User: The target is elongation factor 1-beta from Haloferacaceae: MAVYQPDQTESEPDRPAAVRASLTVLVTRDVDGDLSDGVRERLAAIDSVDAVESVEICGLRPALNDLRVDVDAELLVDVPPDDAERASASLSDGFGVKTVESVRLR

The starting design is an 81-residue minibinder: SNQKIIAKNIKKYMYEQLKEKNPEIDKYGDKLEQIFDVIDKKVLTTKVIHKIFDPFLDLVENNEITEDTLSEFIEKLKKIN

Where do they meet?

Advisor: Everything said here about structures and binding comes from computed models, with nothing measured. The binder's first and third helices lie against two stretches of the target. One runs from Val27 through a loop to Leu35 and Ser36, and the other, largely strand, runs from Ile57 to Leu67. Together they present hydrophobic side chains alongside charged ones such as Arg29.

User: What happens with serine in place of Asp54, in the binder's third helix?

Advisor: The mutation is predicted to be neutral. Asp54 forms a salt bridge with target Arg29, while serine has no stable partner, so that charge pair seems to add little. The starting design remains the baseline, the best design so far, on which each variant is built.

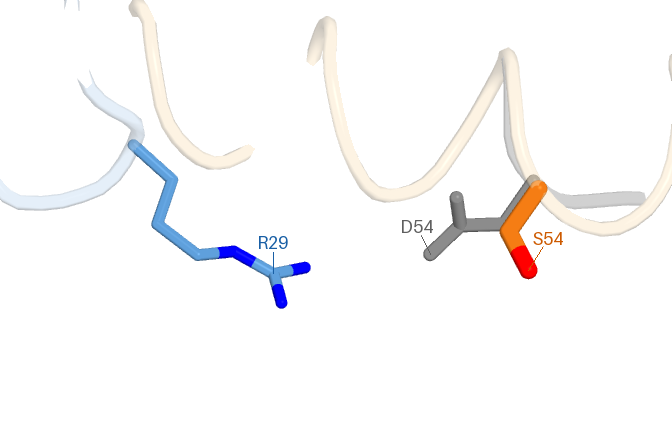
Serine (orange) in place of Asp54 (gray), with target Arg29 (blue). Here and below, any dashes link polar atoms that lie close in one sampled model; some don't hold up in repeat predictions, and the text doesn't count them.

User: What about glutamine in place of His50 and isoleucine in place of Phe53, in that same helix?

Advisor: Predicted affinity decreases sharply. In the baseline, His50 rests against target Arg29, Asp66 and Leu67, and Phe53 covers target Leu60, Pro62 and Leu67. Without these rings, the binder cannot be placed reliably, and either mutation could be responsible.

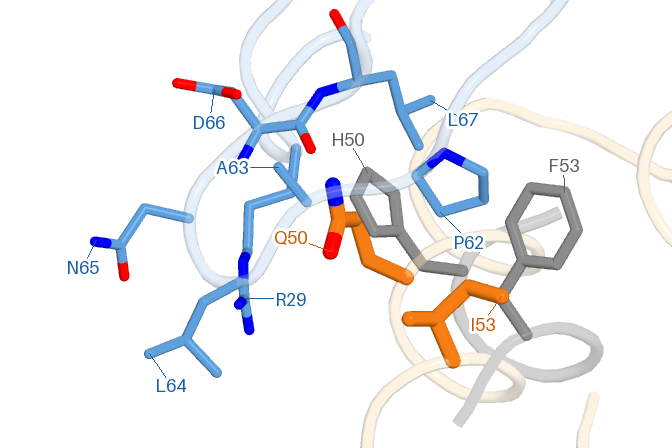
Glutamine in place of His50 and isoleucine in place of Phe53, with target Arg29, Pro62 and Leu67.

User: And tyrosine in place of Ile5, lysine in place of Thr45 and tryptophan in place of Ile49?

Advisor: This variant is computed to be strongly unfavorable. Originally Ile5 touches target Ile57, Thr45 touches target Gly33, and Ile49 sits among target Leu35, Leu60 and Leu67. Tryptophan may be too bulky for that space, but the modelled arrangement is too uncertain to tell.

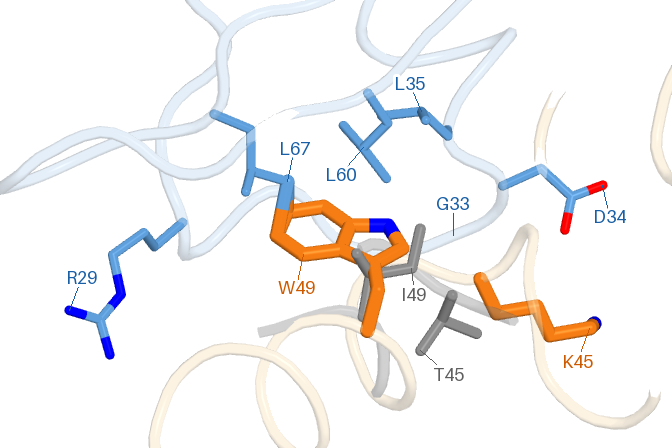
Tryptophan in place of Ile49 and lysine in place of Thr45, with target Gly33, Leu35, Leu60 and Leu67.

User: How about glutamine in place of Asn2 and serine in place of Phe53?

Advisor: The pair is predicted to be highly deleterious. Asn2, in the first helix, hydrogen-bonds to target Ser36, whereas glutamine only grazes target Ile57. Small, polar serine just brushes target Pro62, which also loses contact with binder Leu57, probably leaving hydrophobic surface uncovered.

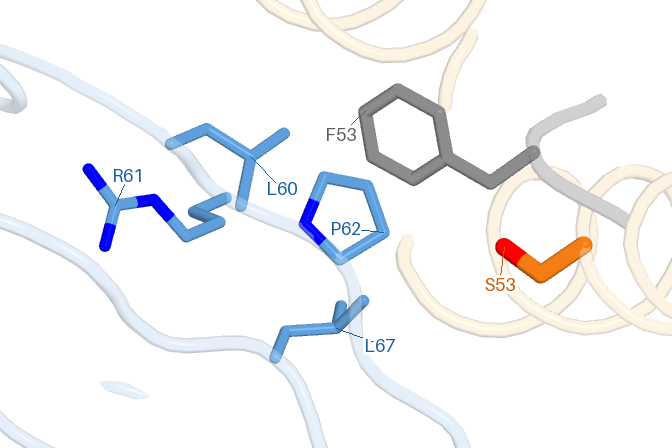
Serine in place of Phe53, with target Leu60, Pro62 and Leu67.

User: What of tryptophan in place of Asn2 and histidine in place of Phe53?

Advisor: Predicted affinity decreases. Tryptophan trades the hydrogen bond for packing against target Leu35, Ser36, Val39, Val55 and Ile57. Histidine touches target Pro62 and Ala63 but misses the leucines that phenylalanine reaches. Binder His50 gains a hydrogen bond to target Arg29, while binder Ile49 and Leu57 lose packing. The losses apparently outweigh the gains.

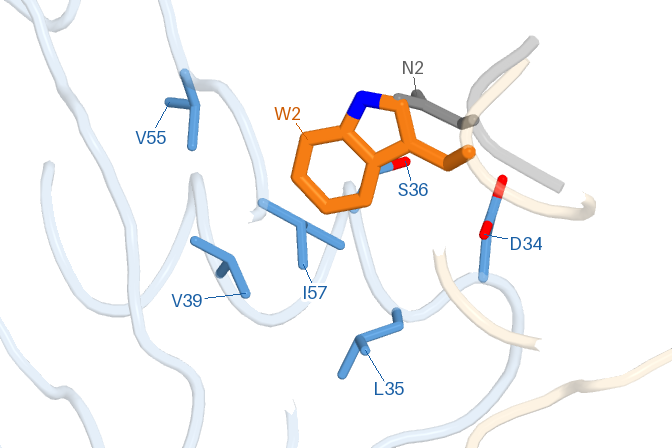
Tryptophan in place of Asn2, with target Leu35, Ser36, Val39, Val55 and Ile57.

User: And phenylalanine in place of His50?

Advisor: This mutation is computed to be favorable and enters the baseline. Phenylalanine keeps histidine's contacts with target Arg29, Asp66 and Leu67 and also reaches Thr28. A larger, less polar ring plausibly fits better against the leucine and the hydrocarbon part of the arginine.

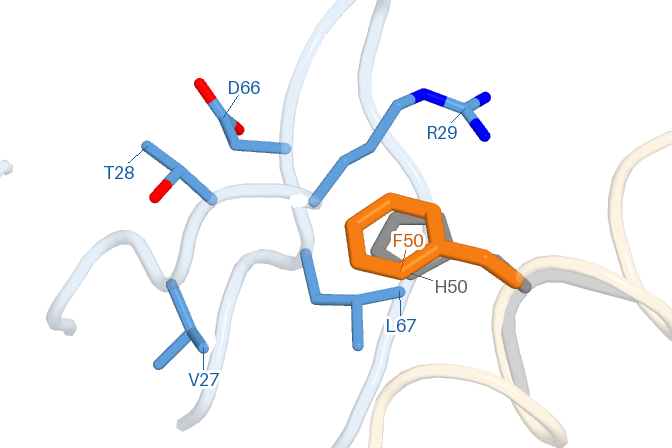
Phenylalanine in place of His50, with target Thr28, Arg29, Asp66 and Leu67.

User: What follows from serine in place of Asn2 and leucine in place of Phe50?

Advisor: Together they are predicted to be deleterious. Serine hydrogen-bonds to target Asp34 instead of Ser36, and leucine falls short of target Thr28. Binder Ile6, Thr46 and Phe53 also shed contacts, although Phe53 picks up target Arg61. Leucine may fill the ring's space poorly, but its effect is not isolated.

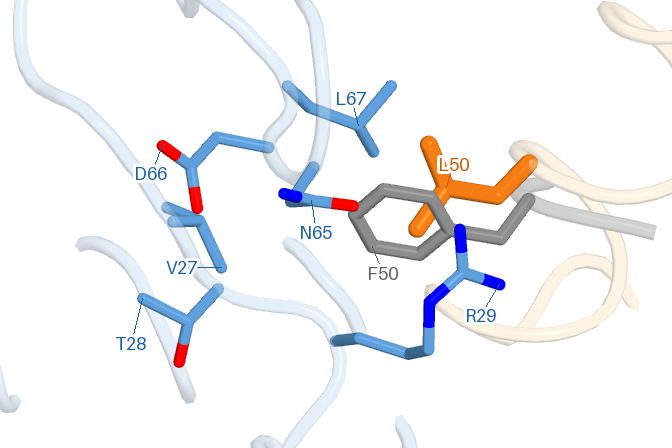
Leucine in place of Phe50, with target Thr28, Arg29, Asp66 and Leu67.

User: How does valine in place of Ile49 fare?

Advisor: Predicted affinity is about unchanged, so isoleucine stays. Of target Leu35, Leu60 and Leu67, the shorter valine reaches only Leu67. This third-helix position seems to tolerate a slightly smaller hydrophobic residue.

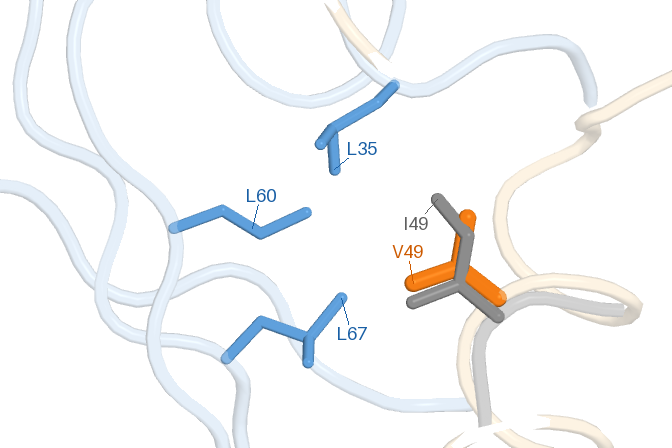
Valine in place of Ile49, with target Leu35, Leu60 and Leu67.

User: What about valine in place of Ile5, valine in place of Tyr13 and tyrosine in place of Phe53?

Advisor: Predicted affinity decreases greatly. Val5 retains the contact with target Ile57, but Val13 gives up tyrosine's packing against target Arg61 and Pro62 and scarcely reaches Leu60. Tyr53 keeps only target Pro62, perhaps because its hydroxyl is ill suited to the neighboring leucines.

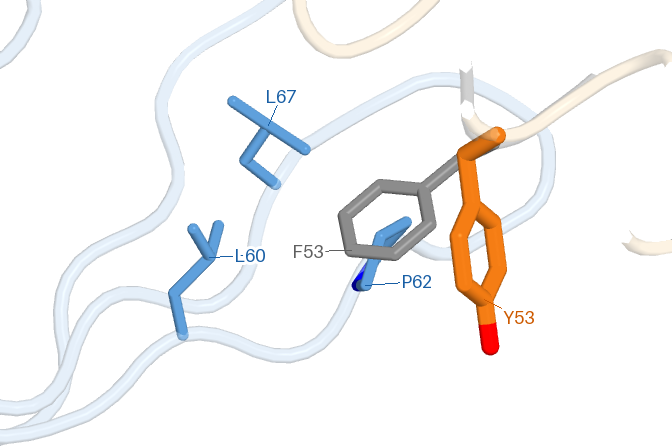
Tyrosine in place of Phe53, with target Leu60, Pro62 and Leu67.

User: And histidine in place of Asn9 with tryptophan in place of Phe53?

Advisor: The combination is computed to be very unfavorable. Asn9 lies against target Gly59, and histidine adds packing and backbone hydrogen bonds with target Ile57 and Cys58. However, tryptophan loses target Leu60, and binder Ile49 loses target Leu35. The bigger ring may disturb the hydrophobic fit.

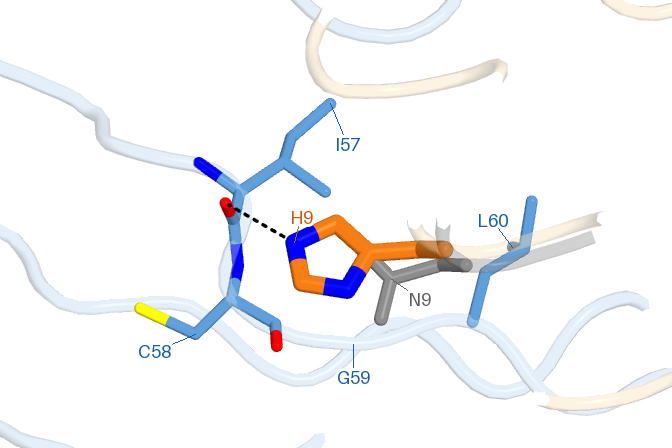
Histidine in place of Asn9, with target Ile57, Cys58 and Gly59.

User: What happens with methionine in place of Ile6 and valine in place of Phe50?

Advisor: This variant is predicted to be strongly deleterious. Methionine meets target Leu35 and Ile57 as isoleucine does, while valine keeps target Arg29 and Leu67 but loses Thr28 and Asp66. Binder Asn9 gains a hydrogen bond to the backbone of target Gly59. The missing ring is the likelier cause, though methionine may contribute.

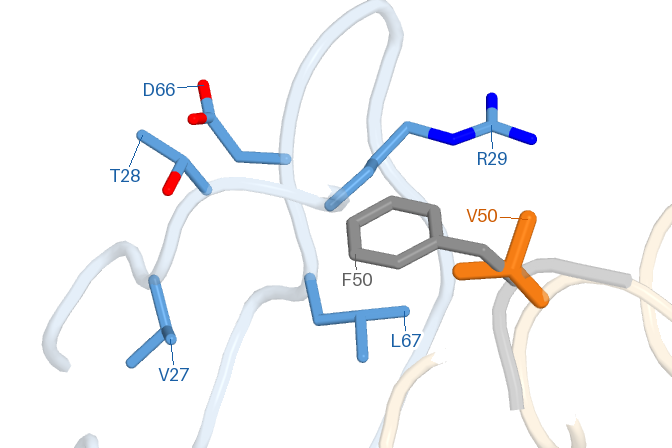
Valine in place of Phe50, with target Thr28, Arg29, Asp66 and Leu67.

User: How about tyrosine in place of Thr46, at the start of the third helix?

Advisor: Predicted affinity decreases steeply. Threonine touches target Val31 and hydrogen-bonds to Gly33 through both backbone and side chain. Tyrosine keeps the backbone bond and spreads over target Val27, Val31, Asp32, Asp34, Leu35 and Gly38. Yet binder Lys47 loses its salt bridge to target Asp32, and binder Ile49 loses target Leu60, suggesting that the ring crowds the site.

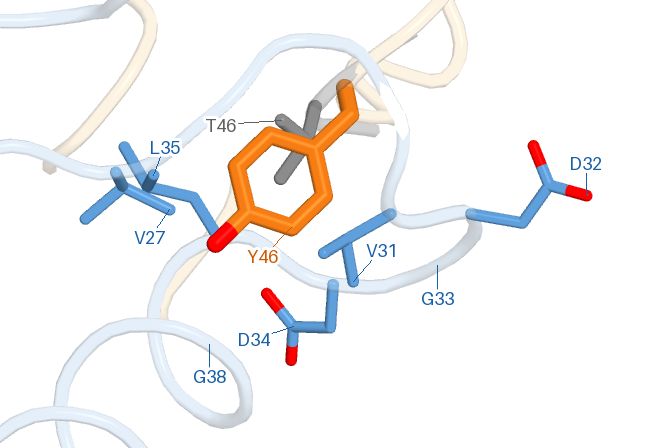
Tyrosine in place of Thr46, with target Val27, Val31, Asp32, Gly33 and Leu35.

User: And alanine in place of Lys4 with valine in place of Thr46?

Advisor: Predicted affinity increases, and both mutations join the baseline. Valine resembles threonine in shape, with a methyl instead of the hydroxyl. It keeps only the backbone hydrogen bond to target Gly33, but nestles against target Val27 and Leu35 as well as Val31. That nonpolar fit may explain the gain. Position 4 has no lasting contact either way, though an indirect effect is possible.

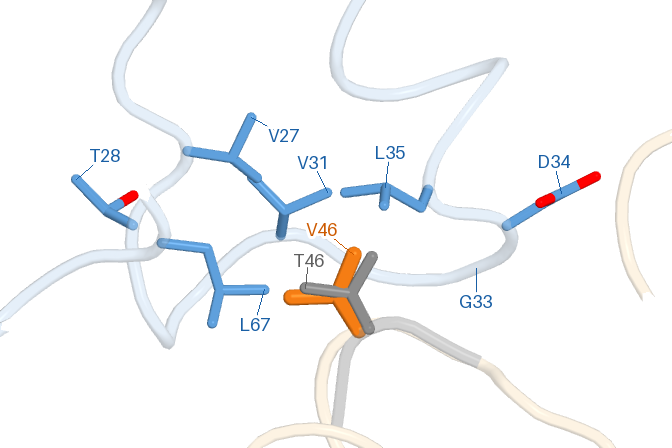
Valine in place of Thr46, with target Val27, Val31, Gly33 and Leu35.

User: What does arginine in place of Lys8 do?

Advisor: It is predicted to be neutral and is not kept. Neither positively charged side chain engages the target steadily from this first-helix position.

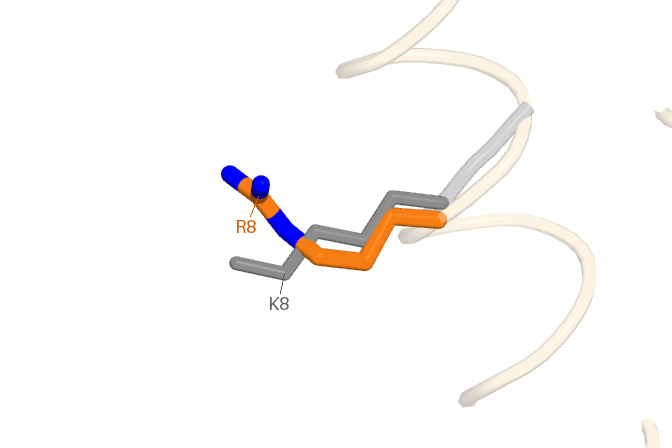
Arginine in place of Lys8, with no target residue near enough to draw.

User: What about leucine in place of Val46 and glutamate in place of Phe50?

Advisor: These mutations are computed to be highly unfavorable. Leucine retains valine's packing partners but loses the backbone hydrogen bond to target Gly33, which also parts from binder Thr45. Glutamate forms a salt bridge with target Arg29 while giving up Thr28, Asp66 and Leu67. The charge pair apparently cannot offset these combined losses.

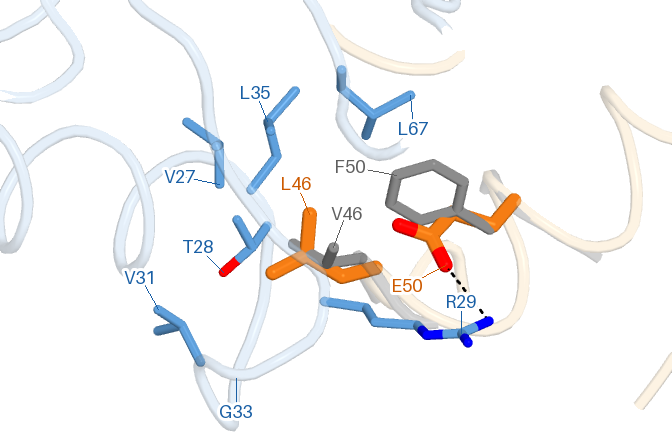
Leucine in place of Val46 and glutamate in place of Phe50, with target Arg29, Val31, Gly33 and Leu67.

User: And glutamine in place of Asn9 with lysine in place of Tyr13, both in the first helix?

Advisor: There is a large decrease in predicted affinity. Position 9 shifts from target Gly59 to Cys58 and Leu60. Lysine still touches target Arg61 and Pro62, but it lacks a flat ring and puts positive charge beside arginine, which may be costly. Binder Ile49 and Phe53 both lose target Leu60, and binder Ile5 loses target Ile57.

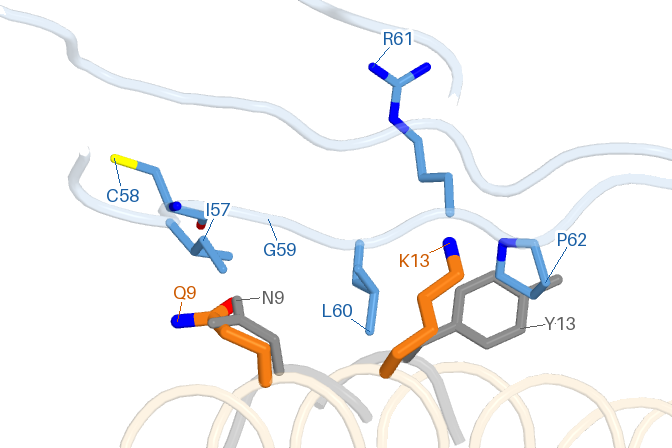
Glutamine in place of Asn9 and lysine in place of Tyr13, with target Ile57 through Pro62.

User: How about leucine in place of Asn9, isoleucine in place of Leu32 and alanine in place of Lys79?

Advisor: The set is predicted to be beneficial and becomes the baseline. Where asparagine touches only target Gly59, leucine lies along target Ile57, Cys58, Gly59 and Leu60, although binder Ile5 loses target Ile57. Binder positions 32 and 79, in the second and fourth helices, make no persistent target contact before or after. Nonpolar coverage of the strand is a plausible reason, but the three effects cannot be separated.

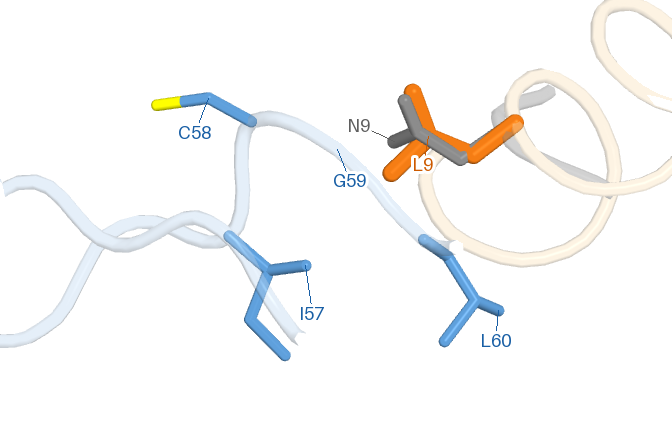
Leucine in place of Asn9, with target Ile57 through Leu60.

User: What of tyrosine in place of Thr45, in the loop before the third helix?

Advisor: Predicted affinity stays about level, so threonine remains. Tyrosine extends the contact from target Gly33 to include Asp34, with no evident benefit.

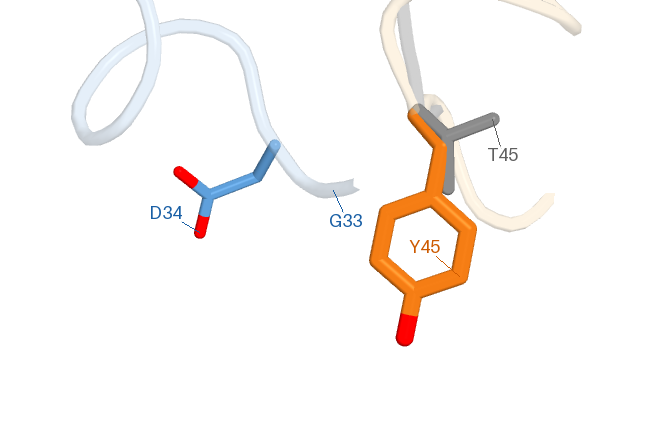
Tyrosine in place of Thr45, with target Gly33 and Asp34.

User: And methionine in place of Leu57, in the binder's third helix?

Advisor: That is predicted to be neutral, leaving the baseline as it is. Both hydrophobic side chains rest against target Pro62 and seem to serve equally well.

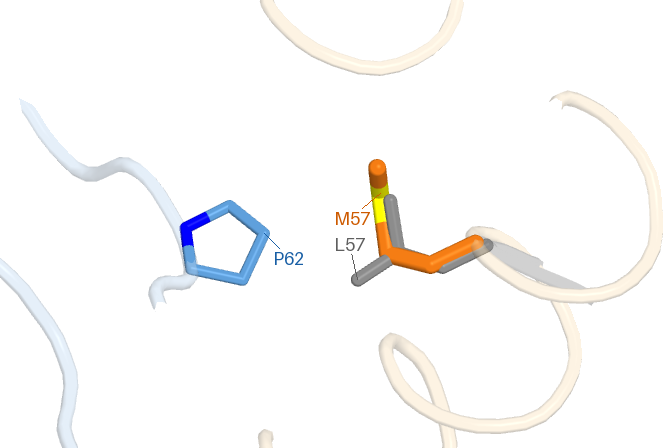
Methionine in place of Leu57, with target Pro62.

User: Which design comes out best overall?

Advisor: The best predicted design is: SNQAIIAKLIKKYMYEQLKEKNPEIDKYGDKIEQIFDVIDKKVLTVKVIFKIFDPFLDLVENNEITEDTLSEFIEKLKAIN

It carries Ala4, Leu9, Ile32, Val46, Phe50 and Ala79. Its predicted affinity is far above that of the starting design, and its interface is modelled with confidence.

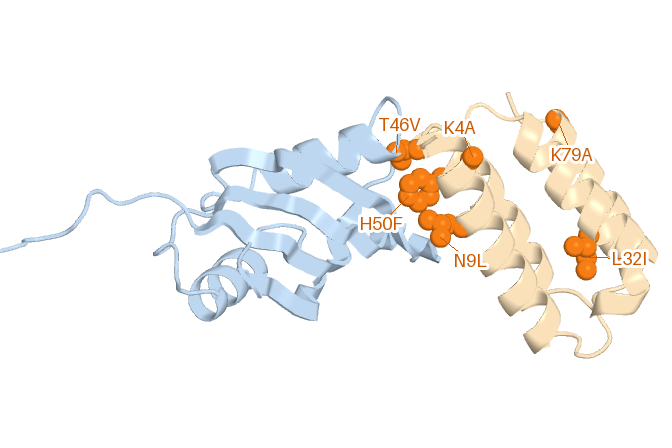
The final complex, with the target pale blue, the binder pale orange and side chains that differ from the start as orange spheres.

User: What does this target want from a binder?

Advisor: The predictions favor closely fitted hydrophobic side chains. On the binder's third helix, that means phenylalanine at 50 against target Thr28, Arg29, Asp66 and Leu67, and phenylalanine at 53 over target Leu60, Pro62 and Leu67. A compact valine appears to suit position 46, preserving the backbone hydrogen bond to target Gly33. On the first helix, the favored design has leucine at 9 along the target strand and tyrosine at 13 against target Arg61 and Pro62. Only the gain from Phe50 is isolated, so the other preferences are inferred mostly from combined mutations.

Binder positions 8, 45, 49, 54 and 57 each tolerate a substitution without predicted gain. The predictions argue against a bulky ring at 46, nonaromatic residues at 13 or 50, and replacing Phe53, since every variant that does so fares worse, even with another aromatic residue. They also disfavor gaining contacts or a salt bridge at the expense of packing on the target's leucines.